Client: The target is a HAD family hydrolase from Sulfolobales. The site mixes leucines and aromatic rings with lysines, arginines and aspartates, so a binder must cover greasy surface while accommodating charge.

Target sequence: MKYAVWIDGVILKIDLTDILYNIYKGTPITDIPITTETFEDWKELLNIRDEIYLLSPYDEKTTKEIVNKLELNFPFISNNGKTKPSKAPYEELFRRTNWDPLNVITIGSSPLDLLSARFYDSRIKVVCIERFRDCSRYSPYLISKDMSSLINSLRRLRKI

Starting minibinder: MKKIKNYEDFKAFESKLEDAFGNNPKKLVKVFEEFVSESDDDDDEARGATFDIQQLFKEIIAFMEEMGDDDGDEIAKEFEKIMKKAR

Structure prediction before any mutation:
């Protein structure tokens, strides 16, 4: 399997859903809140030995600073004008990687993450970590309460 | 428009849903009506694609309701009318 992982709401302790949806609808918001505070279990992600690509709602400069501070040694897609729920992050991901969407698991925490993936290709397996929001109404491939539970579930499904 | 029979047809429709959602959410109903009218219920691939598109549309509605988007209630009502007629 190949893994596309949103940094916000999965690694970073921040819910950008309201702000990013308002930007997507055309509200003139220029300041997206930034944090480097992480969930305590975020490092459980490193138990995934398969390829990981990060997805970021932030521009390249900001994303690079965050990734460097957290010592994340993964490639990333940054916001180049459009981000979730637009399909643009996944268009860029698949263009760079040439991955097969049927072999991709994407990990997010927001309805924007799920919609973004599904607007690109609804066959992508969308995993939701309920950090901030109830995921059940969006029928993701897998729902987990935290990263440890997510990793355990992926092992049981033989995805990792 | 041709019946949806393969991944290319299905992906084109996902793009139409995104475009409507991003530019004018009230167009979502029209896009979905088009999808239902062009679906081939006798094809296993088309039945799978129909289910996936219905789920995507429900997810859009659920998201608009969660965000308090005024268009969501109207779109949900129209979706139910379409589903009642599409038997």
């Amino acid at each position: 399997m190949k893994y596309a992982v949103w940094i916000d709401g999965v690694i970073l302790k921040i819910d950008l859903t309201d702000i990013l949806y308002n930007i997507y609808k055309g509200t003139p918001i220029t300041d997206i809140p930034i944090t480097t505070e992480t969930f305590e279990d975020w490092k459980e992600l490193l138990n995934i030995r398969d390829e990981i690509y990060l997805l970021s709602p932030y521009d390249e400069k900001t994303t690079k600073e965050i990734v460097n501070k957290l010592e994340l040694n993964f490639p990333f897609i940054s916001n180049n004008g459009k981000t979730k729920p637009s399909k643009a992050p996944y268009e860029e991901l698949f263009r760079r990687t040439n991955w097969d969407p049927l072999n991709v698991i994407t990990i997010g925490s927001s309805p924007l993450d799920l919609l973004s993936a599904r607007f690109y290709d609804s066959r992508i397996k969308v995993v939701c970590i309920e950090r901030f929001r109830d995921c059940s109404r969006y029928s993701p491939y897998l729902i987990s309460k935290d990263m440890s539970s997510l990793i355990n579930s992926l092992r049981r499904l033989r995805k990792i | 428009m041709k019946k949806i029979k393969n991944y290319e047809d299905f992906k084109a429709f996902e793009s139409k849903l995104e475009d409507a959602f991003g530019n004018n959410p009230k167009k979502l109903v029209k896009v979905f009506e088009e999808f239902v009218s062009e679906s081939d219920d006798d094809d296993d691939e088309a039945r799978g694609a129909t289910f996936d598109i219905q789920q995507l549309f429900k997810e859009i509605i659920a998201f608009m309701e969660e965000m308090g988007d005024d268009d969501g209630d109207e779109i949900a009502k129209e979706f139910e009318k379409i589903m009642k007629k599409a038997r």

Consultant: The structures are modelled, and every verdict on binding is a prediction drawn from them, not a measurement. The binder meets the site with helices 1 and 3, and each round builds on the best design so far.

Client: Is binding stronger or weaker with F63L?

Consultant: Predicted stronger, so it is kept. On helix 3, Phe63 lies against the target's Thr17, Tyr21, Pro111, Leu112, Leu115 and Tyr138. Leucine gives up Thr17 and Tyr138 but holds the rest, suggesting that a smaller hydrophobe fits this patch more comfortably.

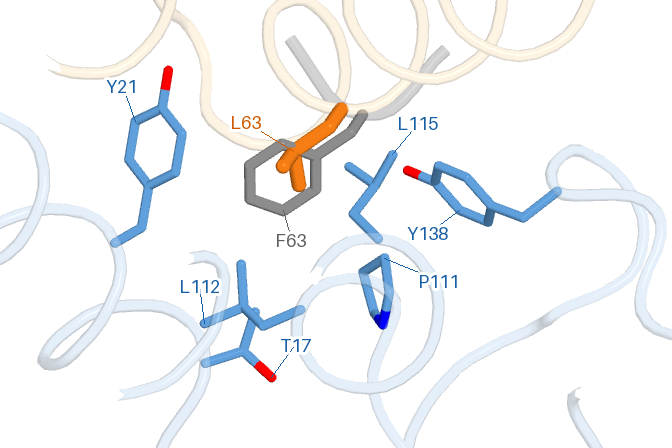
F63L near target Tyr21, Pro111, Leu112 and Leu115, with the old side chain gray, the new one orange and target residues blue. In every panel, a dashed line is a polar contact in that particular model; only those that persist from model to model count as bonds in the text.

Client: Does Q55L+L63H hurt binding?

Consultant: Yes, the predicted loss is large. Binder Gln55 only grazes target Ser139, whereas Leu63 occupies the hydrophobic patch, where polar histidine may be unwelcome. The variant has no reliable modelled placement, however, and neither change can be blamed alone.

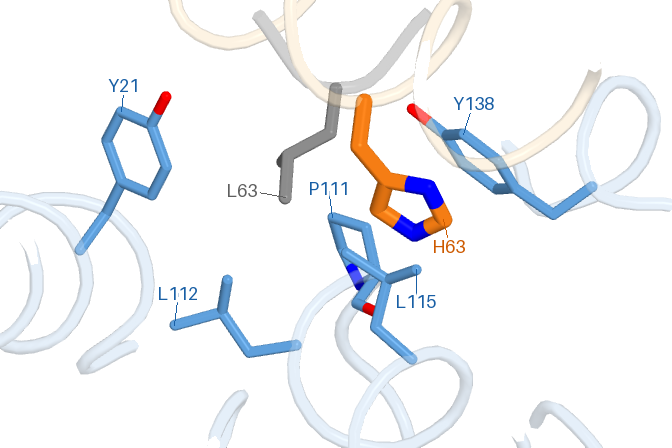
L63H with target Tyr21, Pro111, Leu112 and Leu115.

Client: E59Q would impair recognition of the target. True?

Consultant: Not true; predicted recognition stays steady, and the change is not adopted. Glu59 on helix 3 forms a salt bridge with target Arg118. Glutamine substitutes hydrogen bonds to Arg118 and the backbone of target Tyr138, so the charge seems dispensable.

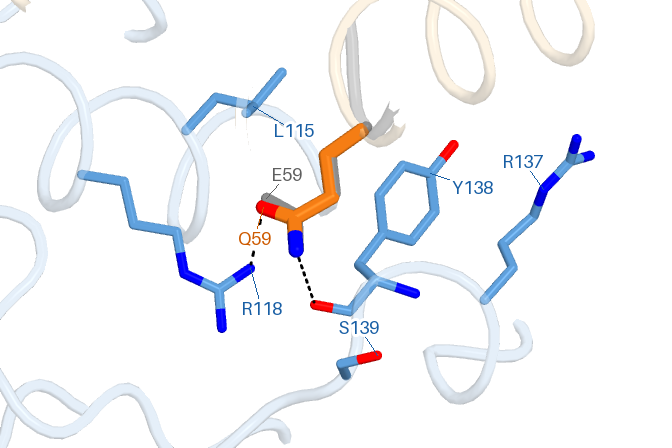
E59Q with target Arg118 and Tyr138.

Client: What's the likely effect of E66P?

Consultant: A predicted loss in binding. Binder Glu66 pairs with target Arg133 and hydrogen-bonds to Tyr138. Proline trades both for contact with target Arg137 and, lacking an amide hydrogen, may also disturb helix 3.

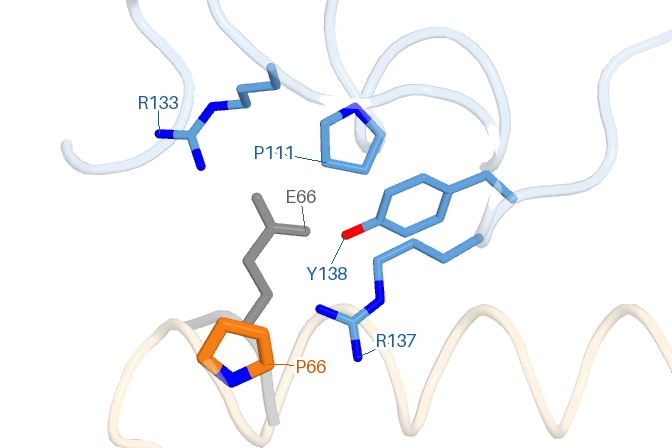
E66P with target Arg133, Arg137 and Tyr138.

Client: Any binding benefit from E14Q?

Consultant: No predicted benefit or harm, so Glu14 stays. From helix 1 it hydrogen-bonds to both the side chain and backbone of target Ser122. Glutamine retains just the side-chain bond, which apparently suffices.

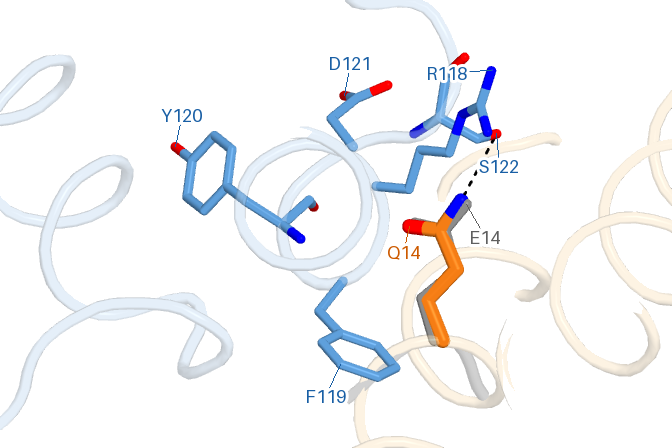
E14Q with target Asp121 and Ser122.

Client: Briefly, how does E18W change binding?

Consultant: It erodes predicted binding. Glu18 on helix 1 hydrogen-bonds to target Ser86 and the Lys87 backbone. Tryptophan rests against target Tyr24, Ser86 and Phe119 but loses those bonds, while binder Glu14 and Ser15 lose theirs too. Bulk seems a poor substitute for this polar network.

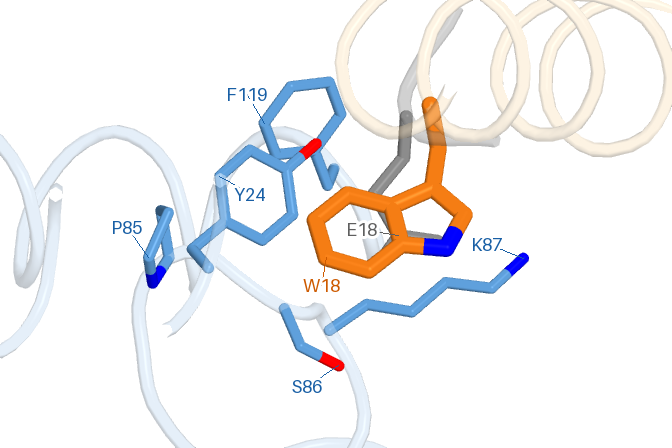
E18W with target Tyr24, Ser86, Lys87 and Phe119.

Client: Stronger or weaker with I60P?

Consultant: Weaker, by prediction. Binder Ile60 touches target Phe119, and proline touches Leu115 as well. But proline within helix 3 probably distorts the backbone, consistent with binder Leu56 losing its contact with Phe119.

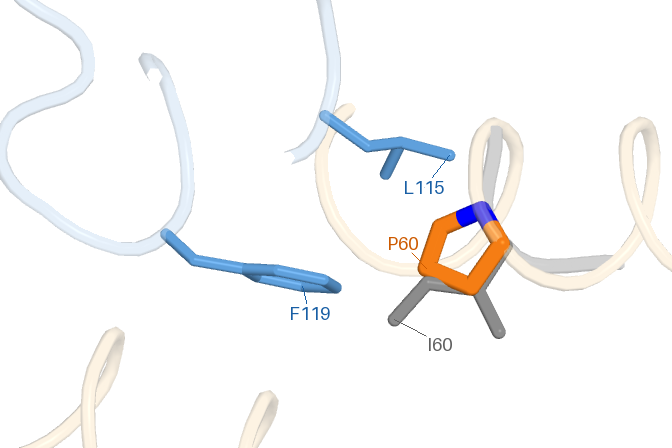
I60P with target Leu115 and Phe119.

Client: Does L17F+F21Y hurt?

Consultant: Yes, it hurts predicted binding. On helix 1, position 17 only brushes target Phe119 with either residue. Binder Phe21 nestles among target Tyr21, Tyr24 and Phe119; with a hydroxyl added, it hydrogen-bonds to target Tyr21 instead of packing there. This cluster may prefer a nonpolar ring, though the two changes aren't separated.

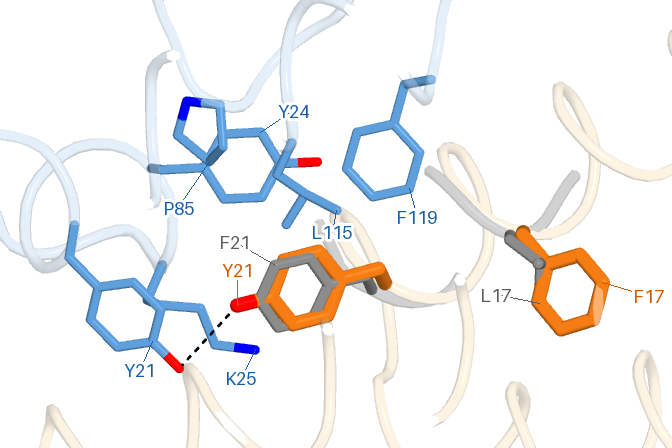
L17F+F21Y with target Tyr21, Tyr24 and Phe119.

Client: F21P would impair recognition. True?

Consultant: True, by prediction. Proline makes no lasting target contact where Phe21 engages three aromatic rings. New salt bridges from binder Asp69 and Asp71 to target Lys25 apparently cannot compensate.

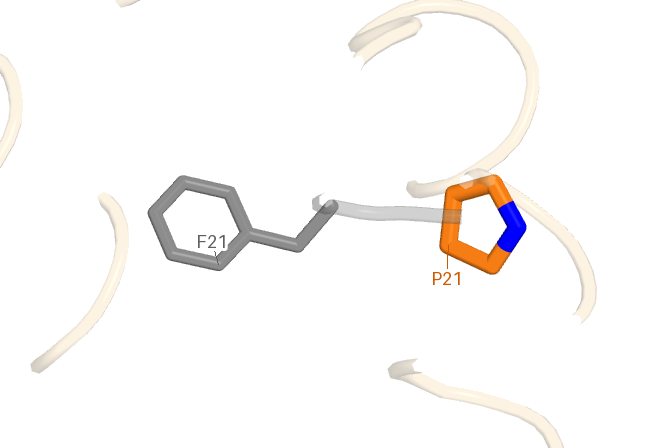
F21P, with the old binder laid onto the new pose and no target residue close enough to draw.

Client: What should I expect from E59L?

Consultant: A predicted gain, and it joins F63L in the best design so far. Leucine gives up the salt bridge to target Arg118, keeps Tyr138, and reaches Pro111, Leu114 and Leu115. Covering that nonpolar surface appears more valuable than pairing charges.

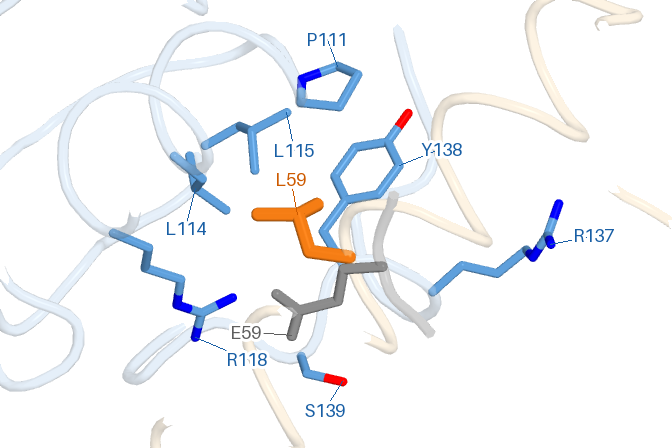
E59L with target Pro111, Leu114, Leu115, Arg118 and Tyr138.

Client: Any benefit from E18D?

Consultant: None; it's a predicted liability. Binder Glu18 now forms a salt bridge with target Lys87. Aspartate keeps the bond to that lysine's backbone and adds bonds to target Tyr24, but loses the bridge, probably because it is one carbon shorter.

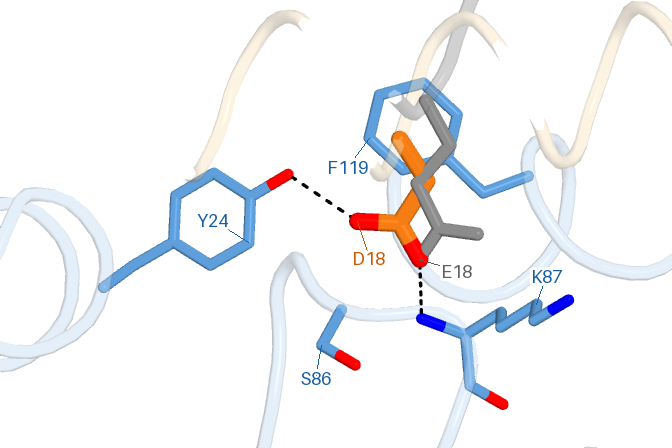
E18D with target Tyr24, Ser86 and Lys87.

Client: How does G22Q change binding?

Consultant: It leaves predicted binding as is, so it isn't adopted this round. Gly22 on helix 1 scarcely reaches target Tyr24. Glutamine lies against that ring, but the added contact makes no clear difference.

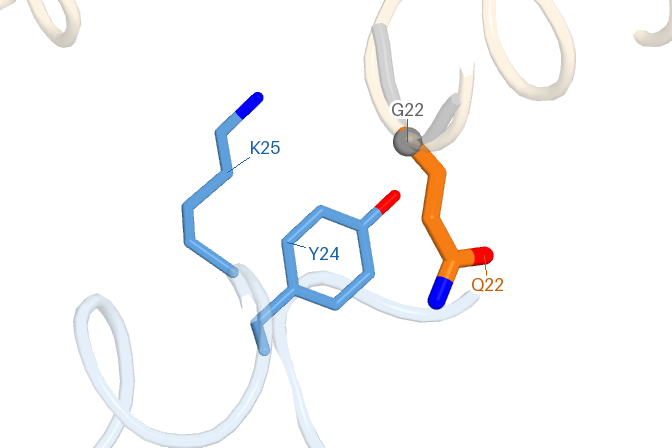
G22Q with target Tyr24 and Lys25.

Client: And G22Q+Q55N: stronger or weaker?

Consultant: Predicted stronger, and both are carried forward. Binder Gln22 again meets target Tyr24. On helix 3, Gln55 only skims target Arg118 and Ser139, while the shorter asparagine settles against Ser139. Since G22Q alone is neutral, Q55N seems to make the difference, by itself or in partnership.

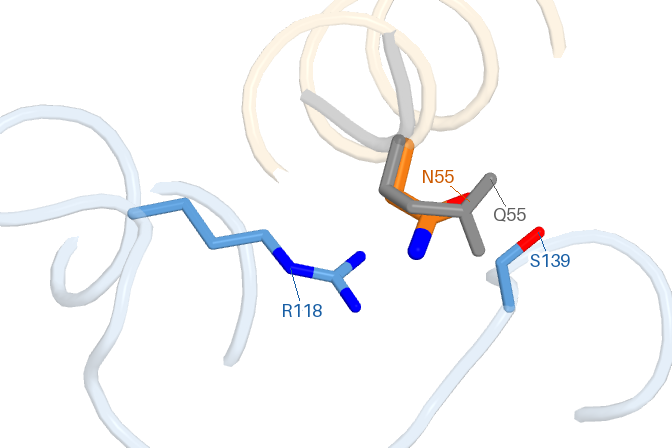
Q55N with target Arg118 and Ser139.

Client: Does L56Q+M67L hurt binding?

Consultant: Yes, predicted binding falls sharply. Both helix 3 positions keep their target partners: Arg118 and Phe119 for 56, which adds Leu115, and Thr17, Asp18 and Tyr21 for 67. Those contacts don't explain the drop. Burying a polar glutamine may be costly, but either change could be responsible.

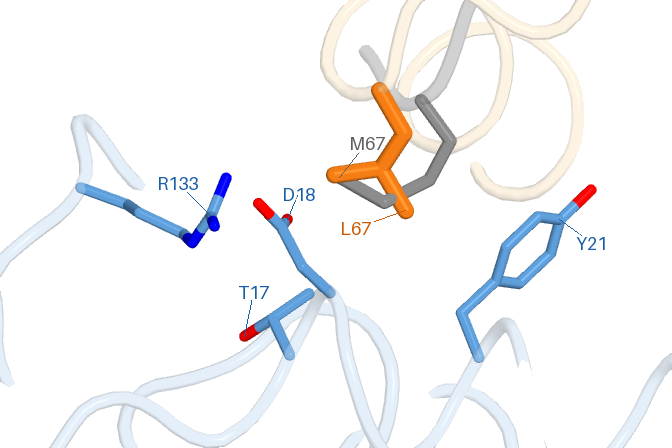
M67L with target Thr17, Asp18 and Tyr21.

Client: Y7F would impair recognition. True?

Consultant: Not true; predicted recognition holds steady, and Tyr7 stays on helix 1. Phenylalanine loses the hydrogen bond to target Asp121 but still leans on Asp121 and Arg123, so the hydroxyl seems to add little.

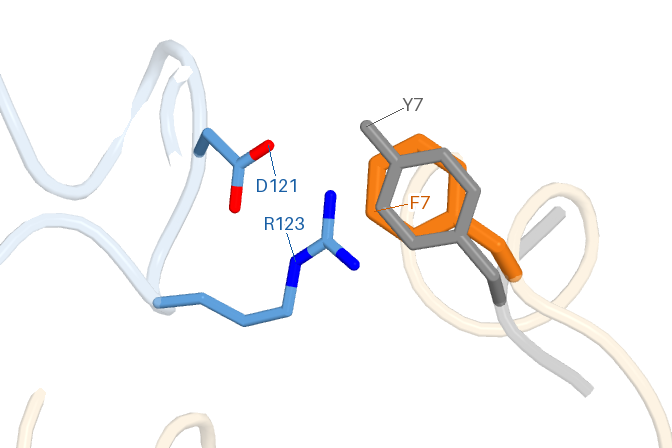
Y7F with target Asp121 and Arg123.

Client: What's the likely effect of L59Q+D73E?

Consultant: A predicted loss. Binder Gln59 hydrogen-bonds to target Arg118 and the Tyr138 backbone but abandons leucine's contacts with Pro111, Leu114 and Leu115. Position 73, on helix 4, has no stable target contact either way. Lost hydrophobic packing is the likelier cause, though it isn't isolated.

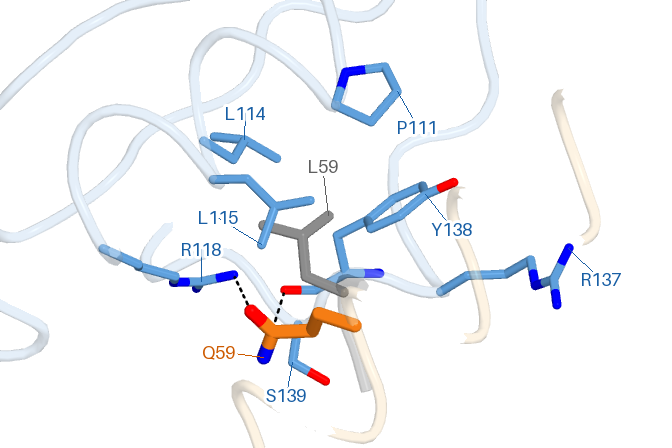
L59Q with target Pro111, Leu114, Leu115, Arg118 and Tyr138.

Client: Any benefit from E18K?

Consultant: None; it is expected to weaken binding. Lysine still touches target Phe119 but loses glutamate's salt bridge and backbone bond to Lys87. It also puts two positive charges close together, where they probably repel.

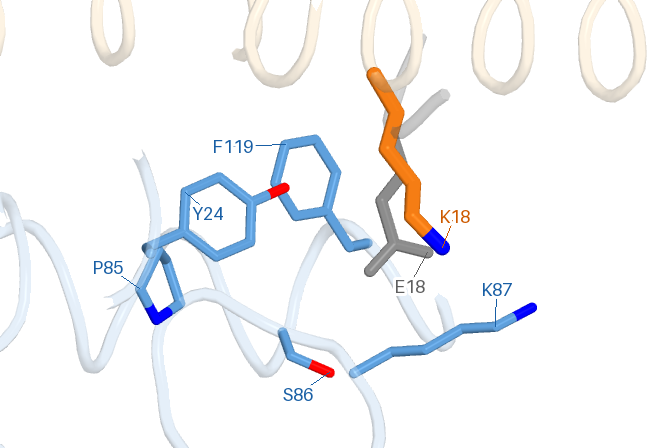
E18K with target Lys87 and Phe119.

Client: How does A62I change binding?

Consultant: It erodes predicted binding. On helix 3, both alanine and isoleucine touch target Arg137 and Tyr138. Elsewhere some contacts form, but binder Glu18 loses its salt bridge and Asn55 leaves target Ser139. The branched side chain may shift how the binder sits.

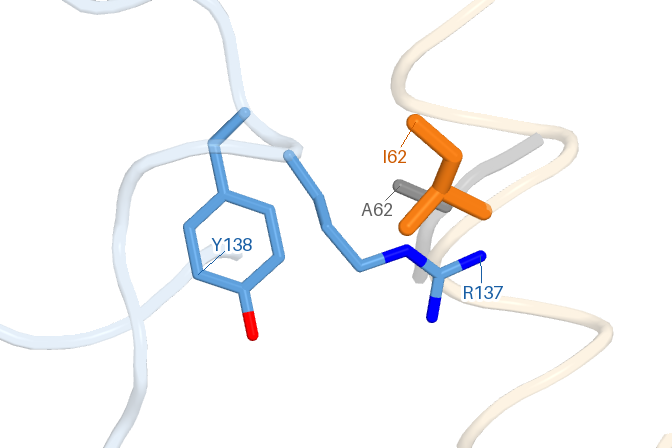
A62I with target Arg137 and Tyr138.

Client: Which design is best overall?

Consultant: The one carrying G22Q+Q55N+E59L+F63L. It is predicted to bind far better than the start, with a confidently modelled interface.

Its sequence: MKKIKNYEDFKAFESKLEDAFQNNPKKLVKVFEEFVSESDDDDDEARGATFDIQNLFKLIIALMEEMGDDDGDEIAKEFEKIMKKAR

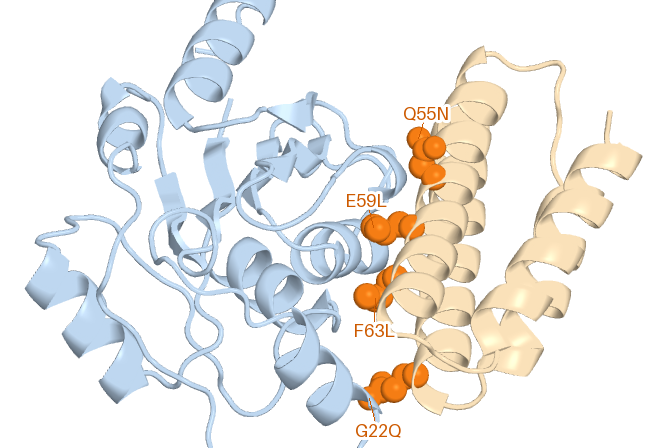
The final complex, with the target pale blue, the binder pale orange and side chains that differ from the start as orange spheres.

Client: So what does this target want from a binder?

Consultant: The predictions favor a hydrophobic centre. Binder leucines at 59 and 63 cover the target patch around Pro111, Leu112, Leu114 and Leu115. Binder Phe21 meets target Tyr21, Tyr24 and Phe119, with binder Leu56, Ile60 and Met67 completing the nonpolar face.

Around that centre, they favor binder glutamates at 18 and 66, reaching target Lys87 and Arg133, a small residue at 62, and Asn55 together with Gln22. The binder's Tyr7 hydroxyl and Glu14 charge look optional.

They disfavor proline at binder positions 21, 60 and 66, isoleucine at 62, and a shorter, bulky or positive residue at 18. Added polarity at 21, 56 or 63 also looks risky, though that evidence comes only from paired changes.